# Nanobody variants against a helix-turn-helix domain protein

The target is a DNA binding, helix-turn-helix domain containing protein from a viral metagenome.

Target sequence: MRTVQNDRKIKLIEKRLKRIEEMIDLLPTVTSFDLKQLELIDKKILNVLHVKGTDGATTTEIADNLGYEDPEGSGRVTVYRRLKRIERVTSRAKGLPFVITESRRWFLNFDDYDFRIKDDVLEKIE

Starting nanobody, numbered sequentially along the chain: QVQLVESGGGSVQAGGSLRLSCAASGTLASFSLIGWFRQAPGKEREGVAALNTVTGRTYYADSVKGRFTVSLDNAKNTVYLQMNSLKPEDTALYYCAATHVVPRNPLDAKGFKYWGQGTQVTVSA

In silico complex, binder last:
């Protein structure tokens, strides 16, 4: 004897499995396409933010840490433009940027990505 | 972990030349600063040369300026130290080092996070 309750349980399990599969595809998704669109300067900026961790950094602080001679002027402007590009490029494929900004500070998006370091923050996510 | 491996050390007579190489398991150009350090027996480790990969600027200790040249070959993923007009005082264990955050003094060993094991350079009179 087949019951309506068993059919409902199976459908619920299938829905949960599908949701989990979708979440796995989203979490730590860093495609080689996104990485290839980032230039070396972008990777250096991301590595500085990785060192800063959850404290983040202002564009002036990032420019100073990269060794620009004018971190409060042209260095800061250059860093800002690169950060906006990183945000746009890393959002296109699956909609979750690698970087976020709040109150003029920039951060790695640790909520959506596991940025474990091996040799380069962008070469591999495990 | 990033691994840095130096090579090209050896013995040479004063006035000679050597070229040190440093290879990495990851992309060297992703570091903001790559440097060469040295330590002679009984002495503290000292900065020799460094290259800022963002600006292209190079830095040298006064004792090697004009004689040593640091360079990066991105295609070969290798940083070099060309050492010319070598003196007995240049005898030391030479280390490659790299970091993501550029220290205020680019030749300050404390500012470098990743280190190689070193290669020996011996300069005889």
């Amino acid at each position: 004897m087949r019951t309506v309750q068993n059919d409902r349980k199976i459908k619920l399990i299938e829905k949960r499995l599908k949701r989990i599969e979708e979440m796995i595809d989203l979490l730590p998704t860093v495609t080689s396409f996104d990485l290839k669109q980032l230039e070396l300067i972008d990777k250096k900026i991301l590595n500085v933010l990785h060192v800063k961790g959850t404290d983040g950094a202002t564009t002036t602080e990032i420019a100073d840490n990269l060794g620009y001679e004018d971190p409060e002027g042209s260095g800061r402007v250059t860093v800002y433009r690169r950060l906006k590009r990183i945000e746009r490029v890393t959002s296109r494929a699956k909609g979750l940027p690698f970087v976020i900004t709040e109150s003029r500070r920039w951060f790695l998006n640790f909520d959506d990505y596991d940025f474990r370091i091996k040799d380069d923050v962008l070469e591999k996510i495990e | 972990q990033v691994q840095l491996v130096e090579s090209g050390g050896g013995s040479v007579q004063a006035g000679g030349s050597l070229r040190l190489s440093c290879a990495a398991s990851g992309t060297l150009a992703s570091f903001s600063l790559i440097g060469w350090f040295r330590q002679a027996p009984g002495k503290e480790r000292e900065g020799v040369a460094a290259l800022n990969t963002v600006t292209g600027r190079t830095y040298y200790a006064d004792s090697v300026k004009g004689r040593f040249t640091v360079s990066l070959d991105n295609a070969k993923n290798t940083v070099y130290l060309q050492m010319n007009s070598l003196k007995p005082e240049d005898t030391a264990l030479y280390y490659c080092a790299a970091t993501h955050v550029v220290p205020r003094n680019p030749l300050d060993a404390k500012g470098f996070k990743y280190w190689g094991q070193g290669t020996q350079v011996t300069v005889s009179a």

Structures and outcomes alike are computed, not measured: each effect on binding is a call made from how a structure prediction model judged the interface.

## Ser32 to Thr, His100 to Asn, Tyr114 to Trp

This variant changes Ser32 in CDR1 and both His100 and Tyr114 in CDR3. Verdict: a much impaired binder, by prediction, so the starting design remains the running best. Ser32 only grazes the target's Lys44 and Leu66, whereas Thr32 packs against Leu66. His100 rests on Asn47; Asn100 instead hydrogen-bonds the backbone of Asp120. Trp114 gains contact with Asp119 and Asp120, where Tyr114 has no steady partner. Elsewhere, the binder's Val101 loses Val51 and Ser25 loses its hydrogen bond to Asp119. These losses may outweigh the gains, but the three substitutions cannot be separated.

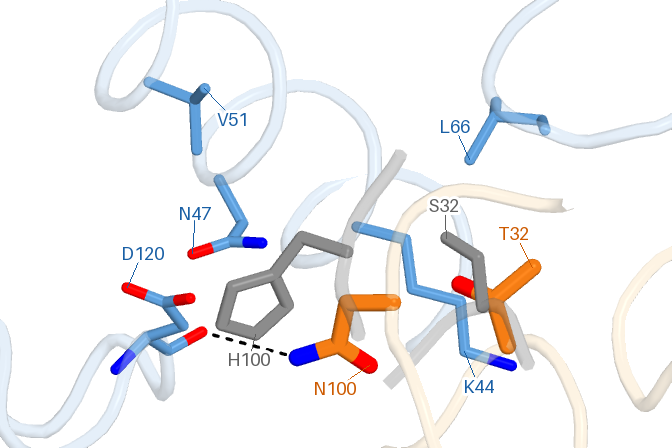
Ser32 to Thr and His100 to Asn, with old side chains in gray, new ones in orange and target residues Lys44, Asn47, Val51, Leu66 and Asp120 in blue. The close-ups each come from a single predicted structure, whose polar contacts are dashed; the description keeps to bonds found in a majority of the models.

## Thr27 to Asp, Ser30 to Tyr, Val102 to Ala

Two CDR1 positions and one in CDR3 change together. Carrying them, the modelled complex appears less stable than the running best, which is kept. Residue 27 has no steady target contact as Thr or as Asp. Tyr30 packs on Leu40 and Lys43 and hydrogen-bonds Lys43, where Ser30 makes only light contacts. Ala102 keeps the backbone pairing with the target's Asn65 but loses Val102's packing on Asn65, Leu66 and Gly67. That loss of hydrophobic surface is a plausible cost, though the blame cannot be assigned to one substitution.

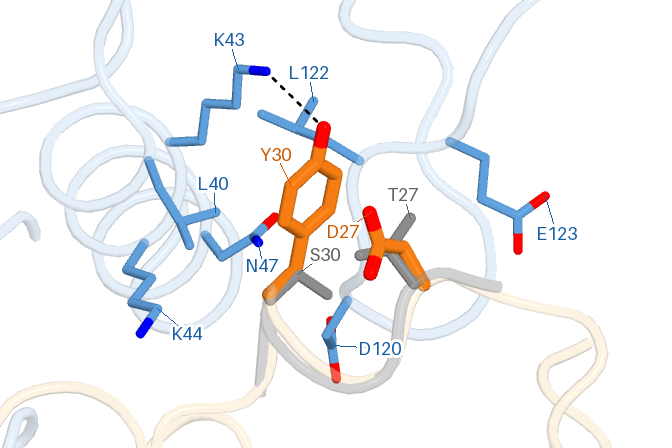
Ser30 to Tyr and Thr27 to Asp, shown with target residues Leu40, Lys43, Lys44, Asn47, Asp120, Leu122 and Glu123.

## Thr27 to Tyr, Phe31 to Tyr, Val54 to Tyr

What is modelled here is a trio of tyrosines, two in CDR1 and one in CDR2, and it appears to impair binding severely. The running best does not change. In that design Val54 packs on Ile41, Lys44, Leu66 and Tyr68, Phe31 lightly touches Lys44, and Thr27 has no steady contact. The variant's placement on the target is too uncertain to read new contacts from. Tyr is much bulkier than Val, so position 54 may be crowded, but this trio does not isolate it.

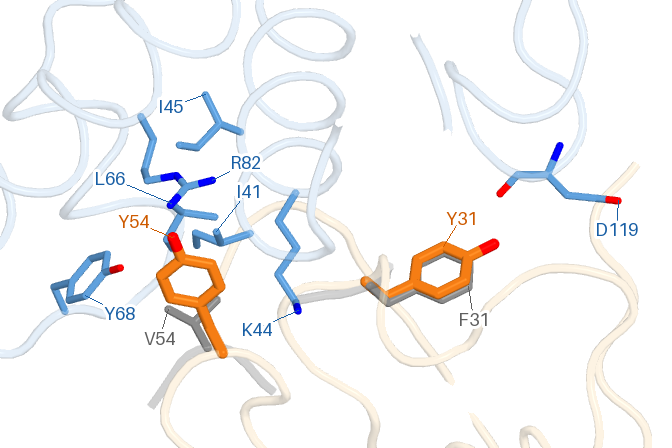
Val54 to Tyr and Phe31 to Tyr, with the variant laid onto the earlier design's pose, near target residues Ile41, Lys44, Ile45, Leu66, Tyr68, Arg82 and Asp119.

## Ser32 to Leu

This variant makes one substitution in CDR1. With Leu32 installed, the binder is predicted to prove far inferior, and Ser32 stays. Ser32 sits lightly against the target's Lys44 and Leu66. The Leu32 complex has no reliably placed interface, so its contacts cannot be compared. A likely reason is that a larger, nonpolar side chain suits the spot beside charged Lys44 poorly.

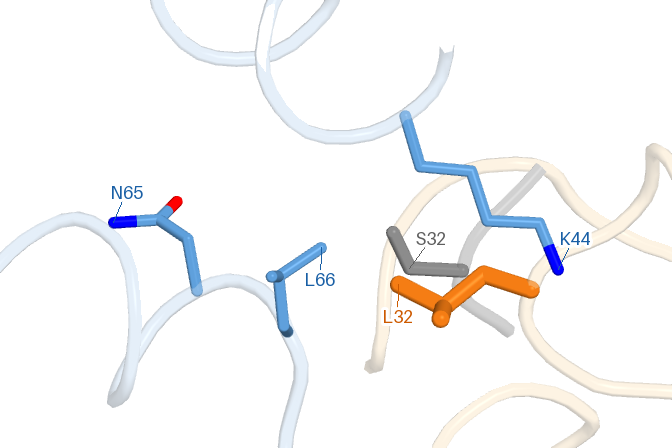
Ser32 to Leu, shown with target residues Lys44, Asn65 and Leu66.

## Phe31 to Tyr, Thr53 to Gln, Tyr114 to Asn

One residue changes in each CDR. Verdict: an impaired binder, as predicted, and the running best stands. Tyr31 touches Lys44 as lightly as Phe31 does, and residue 114 lacks a steady target contact either way. The clearer change is at 53: Thr53 hydrogen-bonds Lys44, while Gln53 merely brushes it. Ser25 also loses its hydrogen bond to Asp119. Lost polar contacts may explain the decline, without showing which substitution matters most.

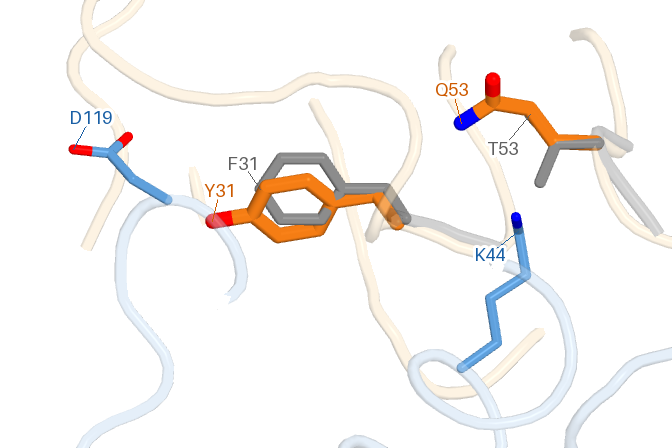
Phe31 to Tyr and Thr53 to Gln, shown with target residues Lys44 and Asp119.

## Val101 to Ala

This substitution trims a CDR3 side chain. Carrying it, the complex is predicted to be less stable than the running best, so Val101 is retained. Val101 packs on the target's Val51 and Asn65; Ala101 reaches only Asn65. Ser25's hydrogen bond to Asp119 disappears too. The smaller side chain probably leaves Val51 less well covered.

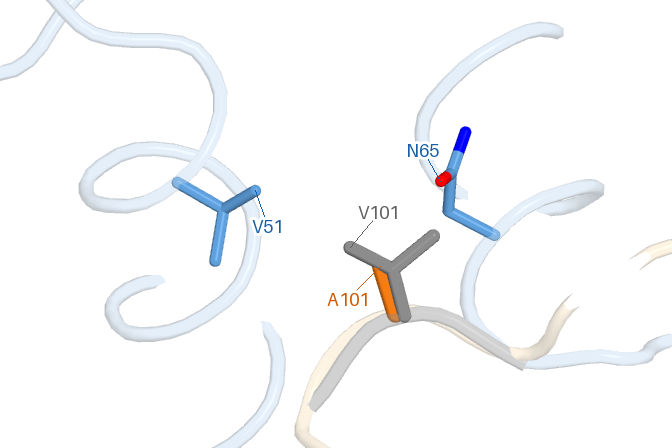
Val101 to Ala, shown with target residues Val51 and Asn65.

## Ser30 to Glu, Thr55 to Ser, Val102 to Phe

The changes fall in CDR1, CDR2 and CDR3 respectively. What is modelled appears to impair binding greatly, and none of the three is carried forward. Glu30 forms a salt bridge with Lys43 and packs on Leu40 and Lys43. Ser55 loses Thr55's light touch on Gly67 and Tyr68. Phe102 preserves Val102's backbone pairing with Asn65 and its packing on Asn65, Leu66 and Gly67. Around them, Asn52 moves its hydrogen bond from the backbone of Leu66 to that of Gly67, Val54 loses Ile41, and Ser25 loses Asp119. The new salt bridge evidently does not compensate, but the source of the damage is unresolved.

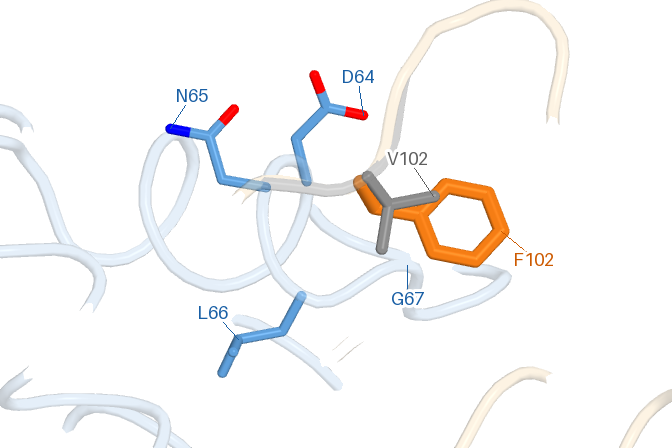
Val102 to Phe, shown with target residues Asp64, Asn65, Leu66 and Gly67.

## Thr27 to Leu

A polar CDR1 residue becomes hydrophobic. With Leu27 installed, the binder is expected to prove equivalent, and the running best keeps Thr27. Thr27 has no steady target contact; Leu27 lightly touches Leu40 and Val121. Meanwhile Val54 no longer packs on Ile41. The new contacts are slight, which fits the lack of a clear effect.

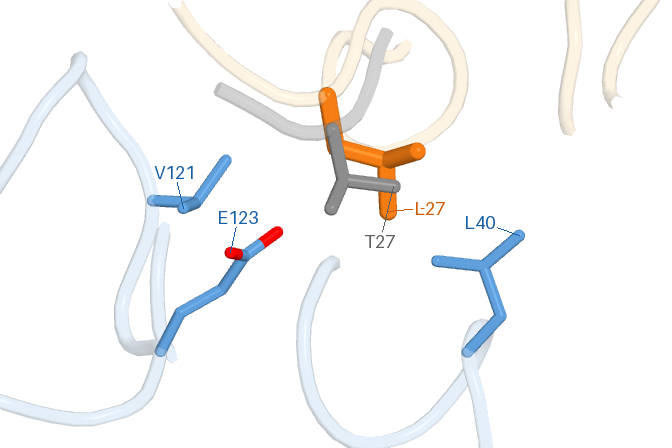
Thr27 to Leu, shown with target residues Leu40, Val121 and Glu123.

## Thr53 to Tyr

This CDR2 substitution replaces a small polar residue with a large aromatic one. Verdict: a severely impaired binder in the prediction, so Thr53 remains. Its hydrogen bond to Lys44 is lost, and Tyr53 makes only light contact with Leu40 and Lys44. Val54 also loses Ile41. The added bulk seems a poor exchange for the small residue's polar contact.

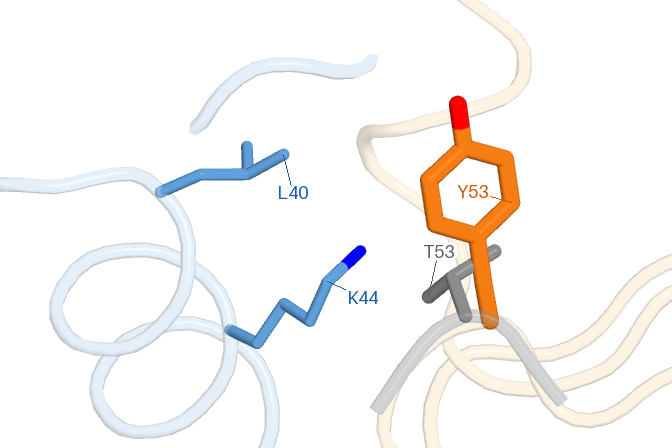
Thr53 to Tyr, shown with target residues Leu40 and Lys44.

## Gly26 to Arg

A positive side chain enters CDR1. Carrying Arg26, the modelled complex appears less stable than the running best, which keeps Gly26. Gly26 barely meets Asp119, while Arg26 packs on Asp119 and Asp120, and Ser30 gains contact with Asp120. Ser25, however, loses its hydrogen bond to Asp119. Opposite charges should favor Arg here, so the contacts offer only that lost bond as a possible reason.

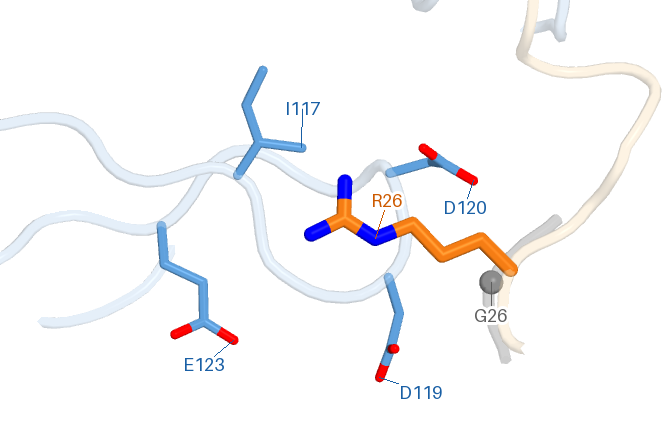
Gly26 to Arg, shown with target residues Ile117, Asp119, Asp120 and Glu123.

## Ser30 to Leu

Here the single change in CDR1 is Ser30 to Leu. It appears to enhance binding in the prediction, and Leu30 enters the running best. Ser30 lightly touches Leu40, Lys44, Asn47 and Asp120. Leu30 instead packs firmly on Leu40 and Lys43. A hydrophobic side chain plausibly suits Leu40 and the carbon chain of Lys43 better than a small polar one.

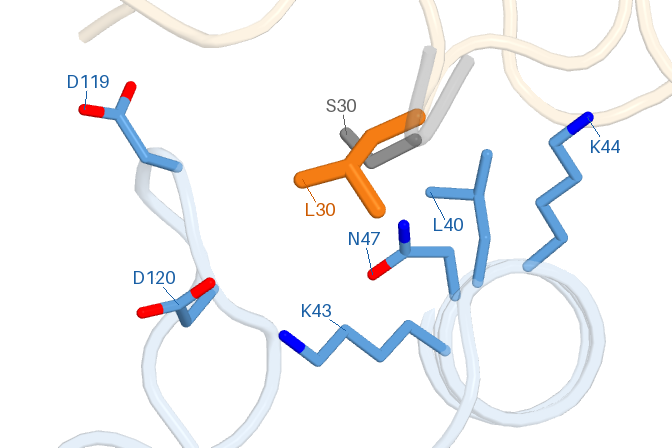
Ser30 to Leu, shown with target residues Leu40, Lys43, Lys44, Asn47, Asp119 and Asp120.

## His100 to Arg

This variant places a longer, positively charged residue in CDR3. With Arg100 installed, the binder is predicted to prove far inferior, and the running best retains His100. Both side chains pack on Asn47 and Val51. Val2, in the framework, even gains a backbone hydrogen bond to Asp120 and packing against it. The listed contacts therefore do not explain the large decline.

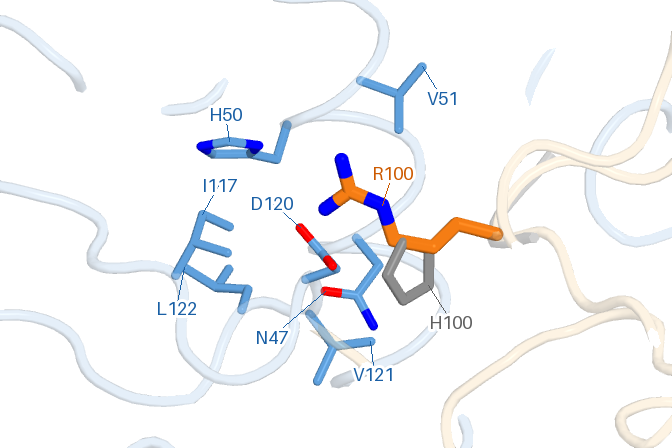
His100 to Arg, shown with target residues Asn47, His50, Val51, Ile117, Asp120, Val121 and Leu122.

## Gly26 to Leu

The CDR1 glycine now gains a hydrophobic side chain. Verdict: an equivalent binder, by prediction, so Gly26 is kept in the running best. Gly26 only grazes Asp119, whereas Leu26 packs on it. A nonpolar side chain has little to offer a charged Asp, which may be why the added contact brings no clear benefit.

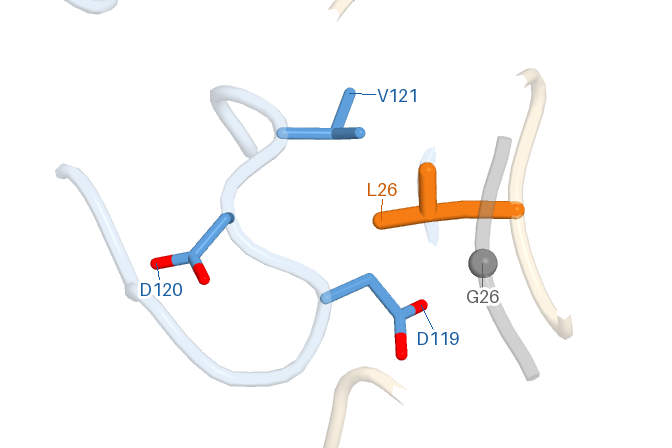
Gly26 to Leu, shown with target residues Asp119, Asp120 and Val121.

## Ser32 to Asn, Lys110 to Glu, Tyr114 to His

One CDR1 residue and two CDR3 residues change. Carrying all three, the complex is predicted to be more stable than the running best, and the whole set is carried forward. Asn32 packs on Lys44, which Ser32 only touches. His114 packs on Asp120, where Tyr114 has no steady contact. Residue 110 has none before or after. Val2 gains packing and a backbone hydrogen bond with Asp120, and Thr27 hydrogen-bonds Glu123. More polar contact with charged target residues may help, but the benefit belongs to the set.

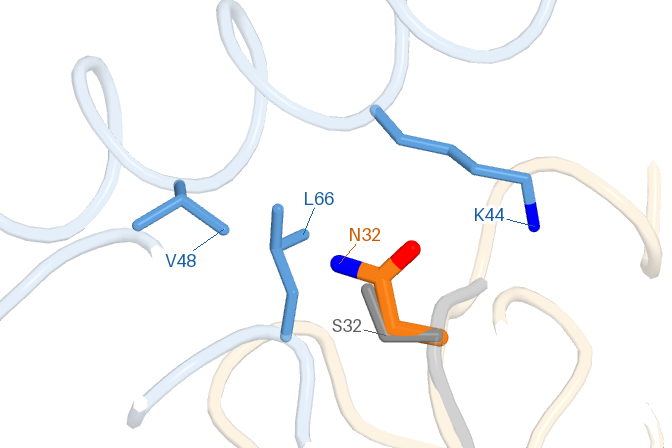
Ser32 to Asn, shown with target residues Lys44, Val48 and Leu66.

## Val54 to Ile

This substitution slightly enlarges a hydrophobic CDR2 side chain. What is modelled appears to impair binding greatly, so Val54 stays in the running best. Val54 packs on Lys44, Leu66 and Tyr68; Ile54 keeps these and adds Ile41. Asn32 gains a hydrogen bond to Lys44 and His100 packs on Asp120, but Val2 loses Asp120 and Thr27 loses Glu123. The extra bulk may disturb the surrounding fit, although local packing alone would not suggest so large a drop.

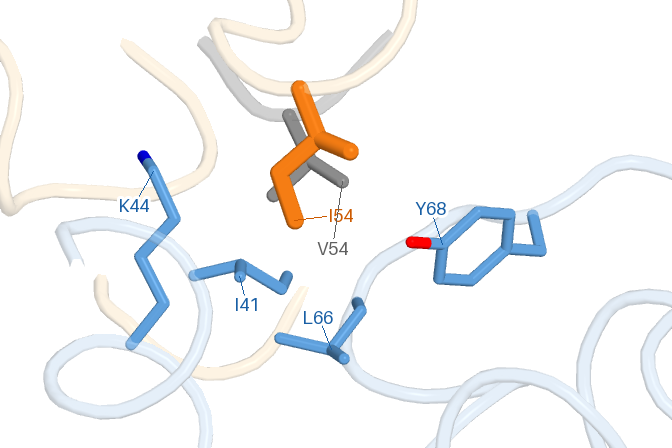
Val54 to Ile, shown with target residues Ile41, Lys44, Leu66 and Tyr68.

## Gly56 to Asp

A negative side chain replaces glycine in CDR2. With Asp56 installed, the binder is predicted to prove superior, and the substitution joins the running best. Neither Gly56 nor Asp56 has a steady target contact, and no contact changes elsewhere. The contacts leave this gain unexplained.

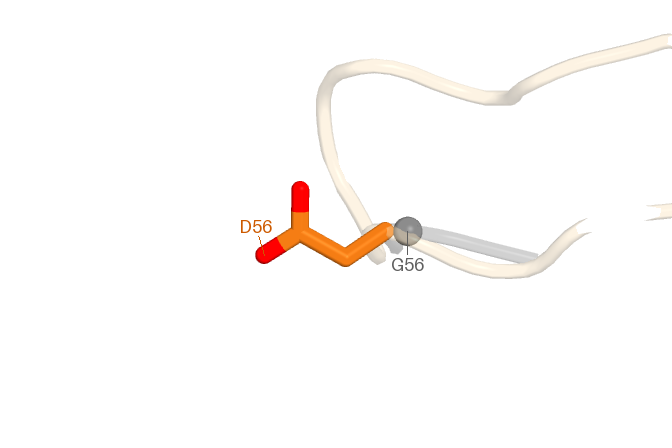
Gly56 to Asp, where no target residue is close enough to be drawn.

## Asn32 to Trp

This variant puts a large aromatic residue at CDR1 position 32. Verdict: a severely impaired binder, again by prediction, and Asn32 is retained. Asn32 packs on Lys44. The Trp32 complex has no dependable placement, so no replacement contacts can be named. Trp is probably too large for a position occupied by a compact polar side chain.

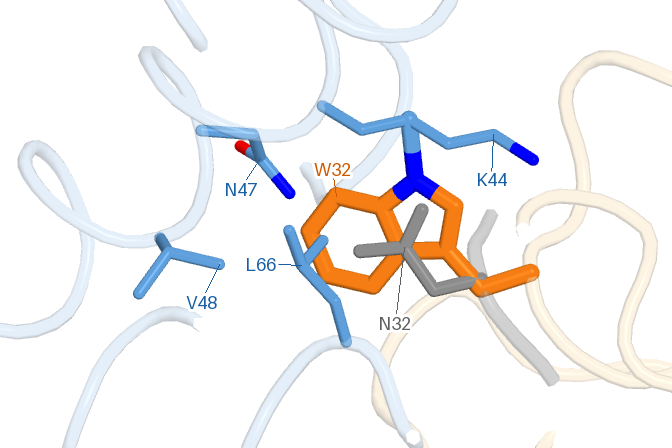
Asn32 to Trp, shown with target residues Lys44, Asn47, Val48 and Leu66.

## Leu30 to Trp

The CDR1 hydrophobic residue becomes larger and aromatic. Carrying Trp30, the complex appears far less stable than the running best in the prediction, so Leu30 remains. Leu30 packs on Leu40, Lys43 and Val121. Trp30 keeps Leu40 and Lys43 but exchanges Val121 for Leu122 and Glu123. Asn32 gains a hydrogen bond to Lys44, while Val2 loses its contacts with Asp119 and Asp120. Trp's greater size may displace that neighboring contact.

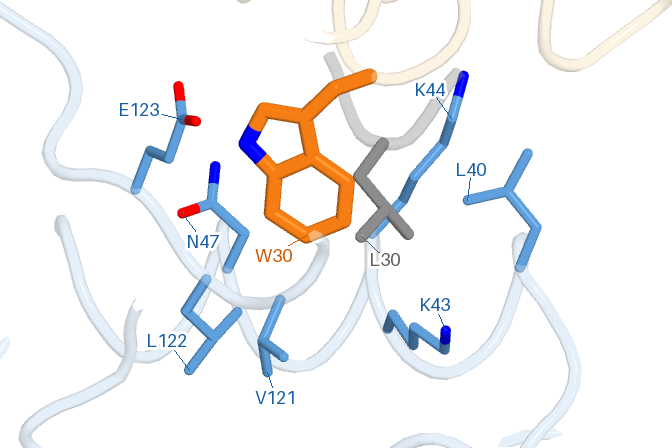
Leu30 to Trp, shown with target residues Leu40, Lys43, Lys44, Asn47, Val121, Leu122 and Glu123.

## The best design

The overall best carries Ser30 to Leu, Ser32 to Asn, Gly56 to Asp, Lys110 to Glu and Tyr114 to His. It is predicted to be a far better binder than the starting design.

Best design sequence: QVQLVESGGGSVQAGGSLRLSCAASGTLALFNLIGWFRQAPGKEREGVAALNTVTDRTYYADSVKGRFTVSLDNAKNTVYLQMNSLKPEDTALYYCAATHVVPRNPLDAEGFKHWGQGTQVTVSA

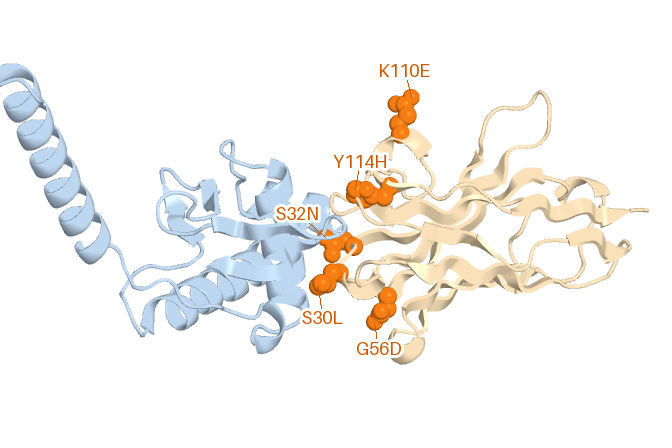
The whole final complex, with the target in pale blue, the binder in pale orange and the side chains that differ from the start as orange spheres.

## What this target wants from a binder

The predictions favor a medium-sized hydrophobic residue at 30: Leu covers Leu40, Lys43 and Val121, while Trp fares far worse. The combined variants with Tyr or Glu there also decline, but do not isolate the position. At 32, a compact polar residue beside Lys44 looks best. Asn succeeds as part of a set, whereas Leu and Trp alone are strongly disfavored.

In CDR2, Thr53 is worth keeping for its hydrogen bonding to Lys44, and Val54 for its compact packing on Lys44, Leu66 and Tyr68; even Ile is disfavored at 54. Arg57 forms a salt bridge with Glu69 that is sensible to preserve, though it is never tested. Asp56 is favored without a contact to explain it.

In CDR3, Val101 covers Val51 and Asn65, and trimming it to Ala costs predicted binding. Val102 pairs through its backbone with Asn65 and packs nearby; the variants with Ala or Phe do worse, but only alongside other changes. His100 is preferred to Arg, for reasons the contacts do not reveal. His114 meets Asp120 in the best design, though its own share of the gain is unknown.

Near the acidic Asp119 and Asp120, positive charge alone is no guarantee: Arg26 does worse, and Leu26 brings no clear change. Ser25's hydrogen bond to Asp119 is worth protecting, since several weaker variants lose it. Overall, the predictions favor compact, well-matched side chains over added bulk, and warn that a new contact does not by itself make a better binder.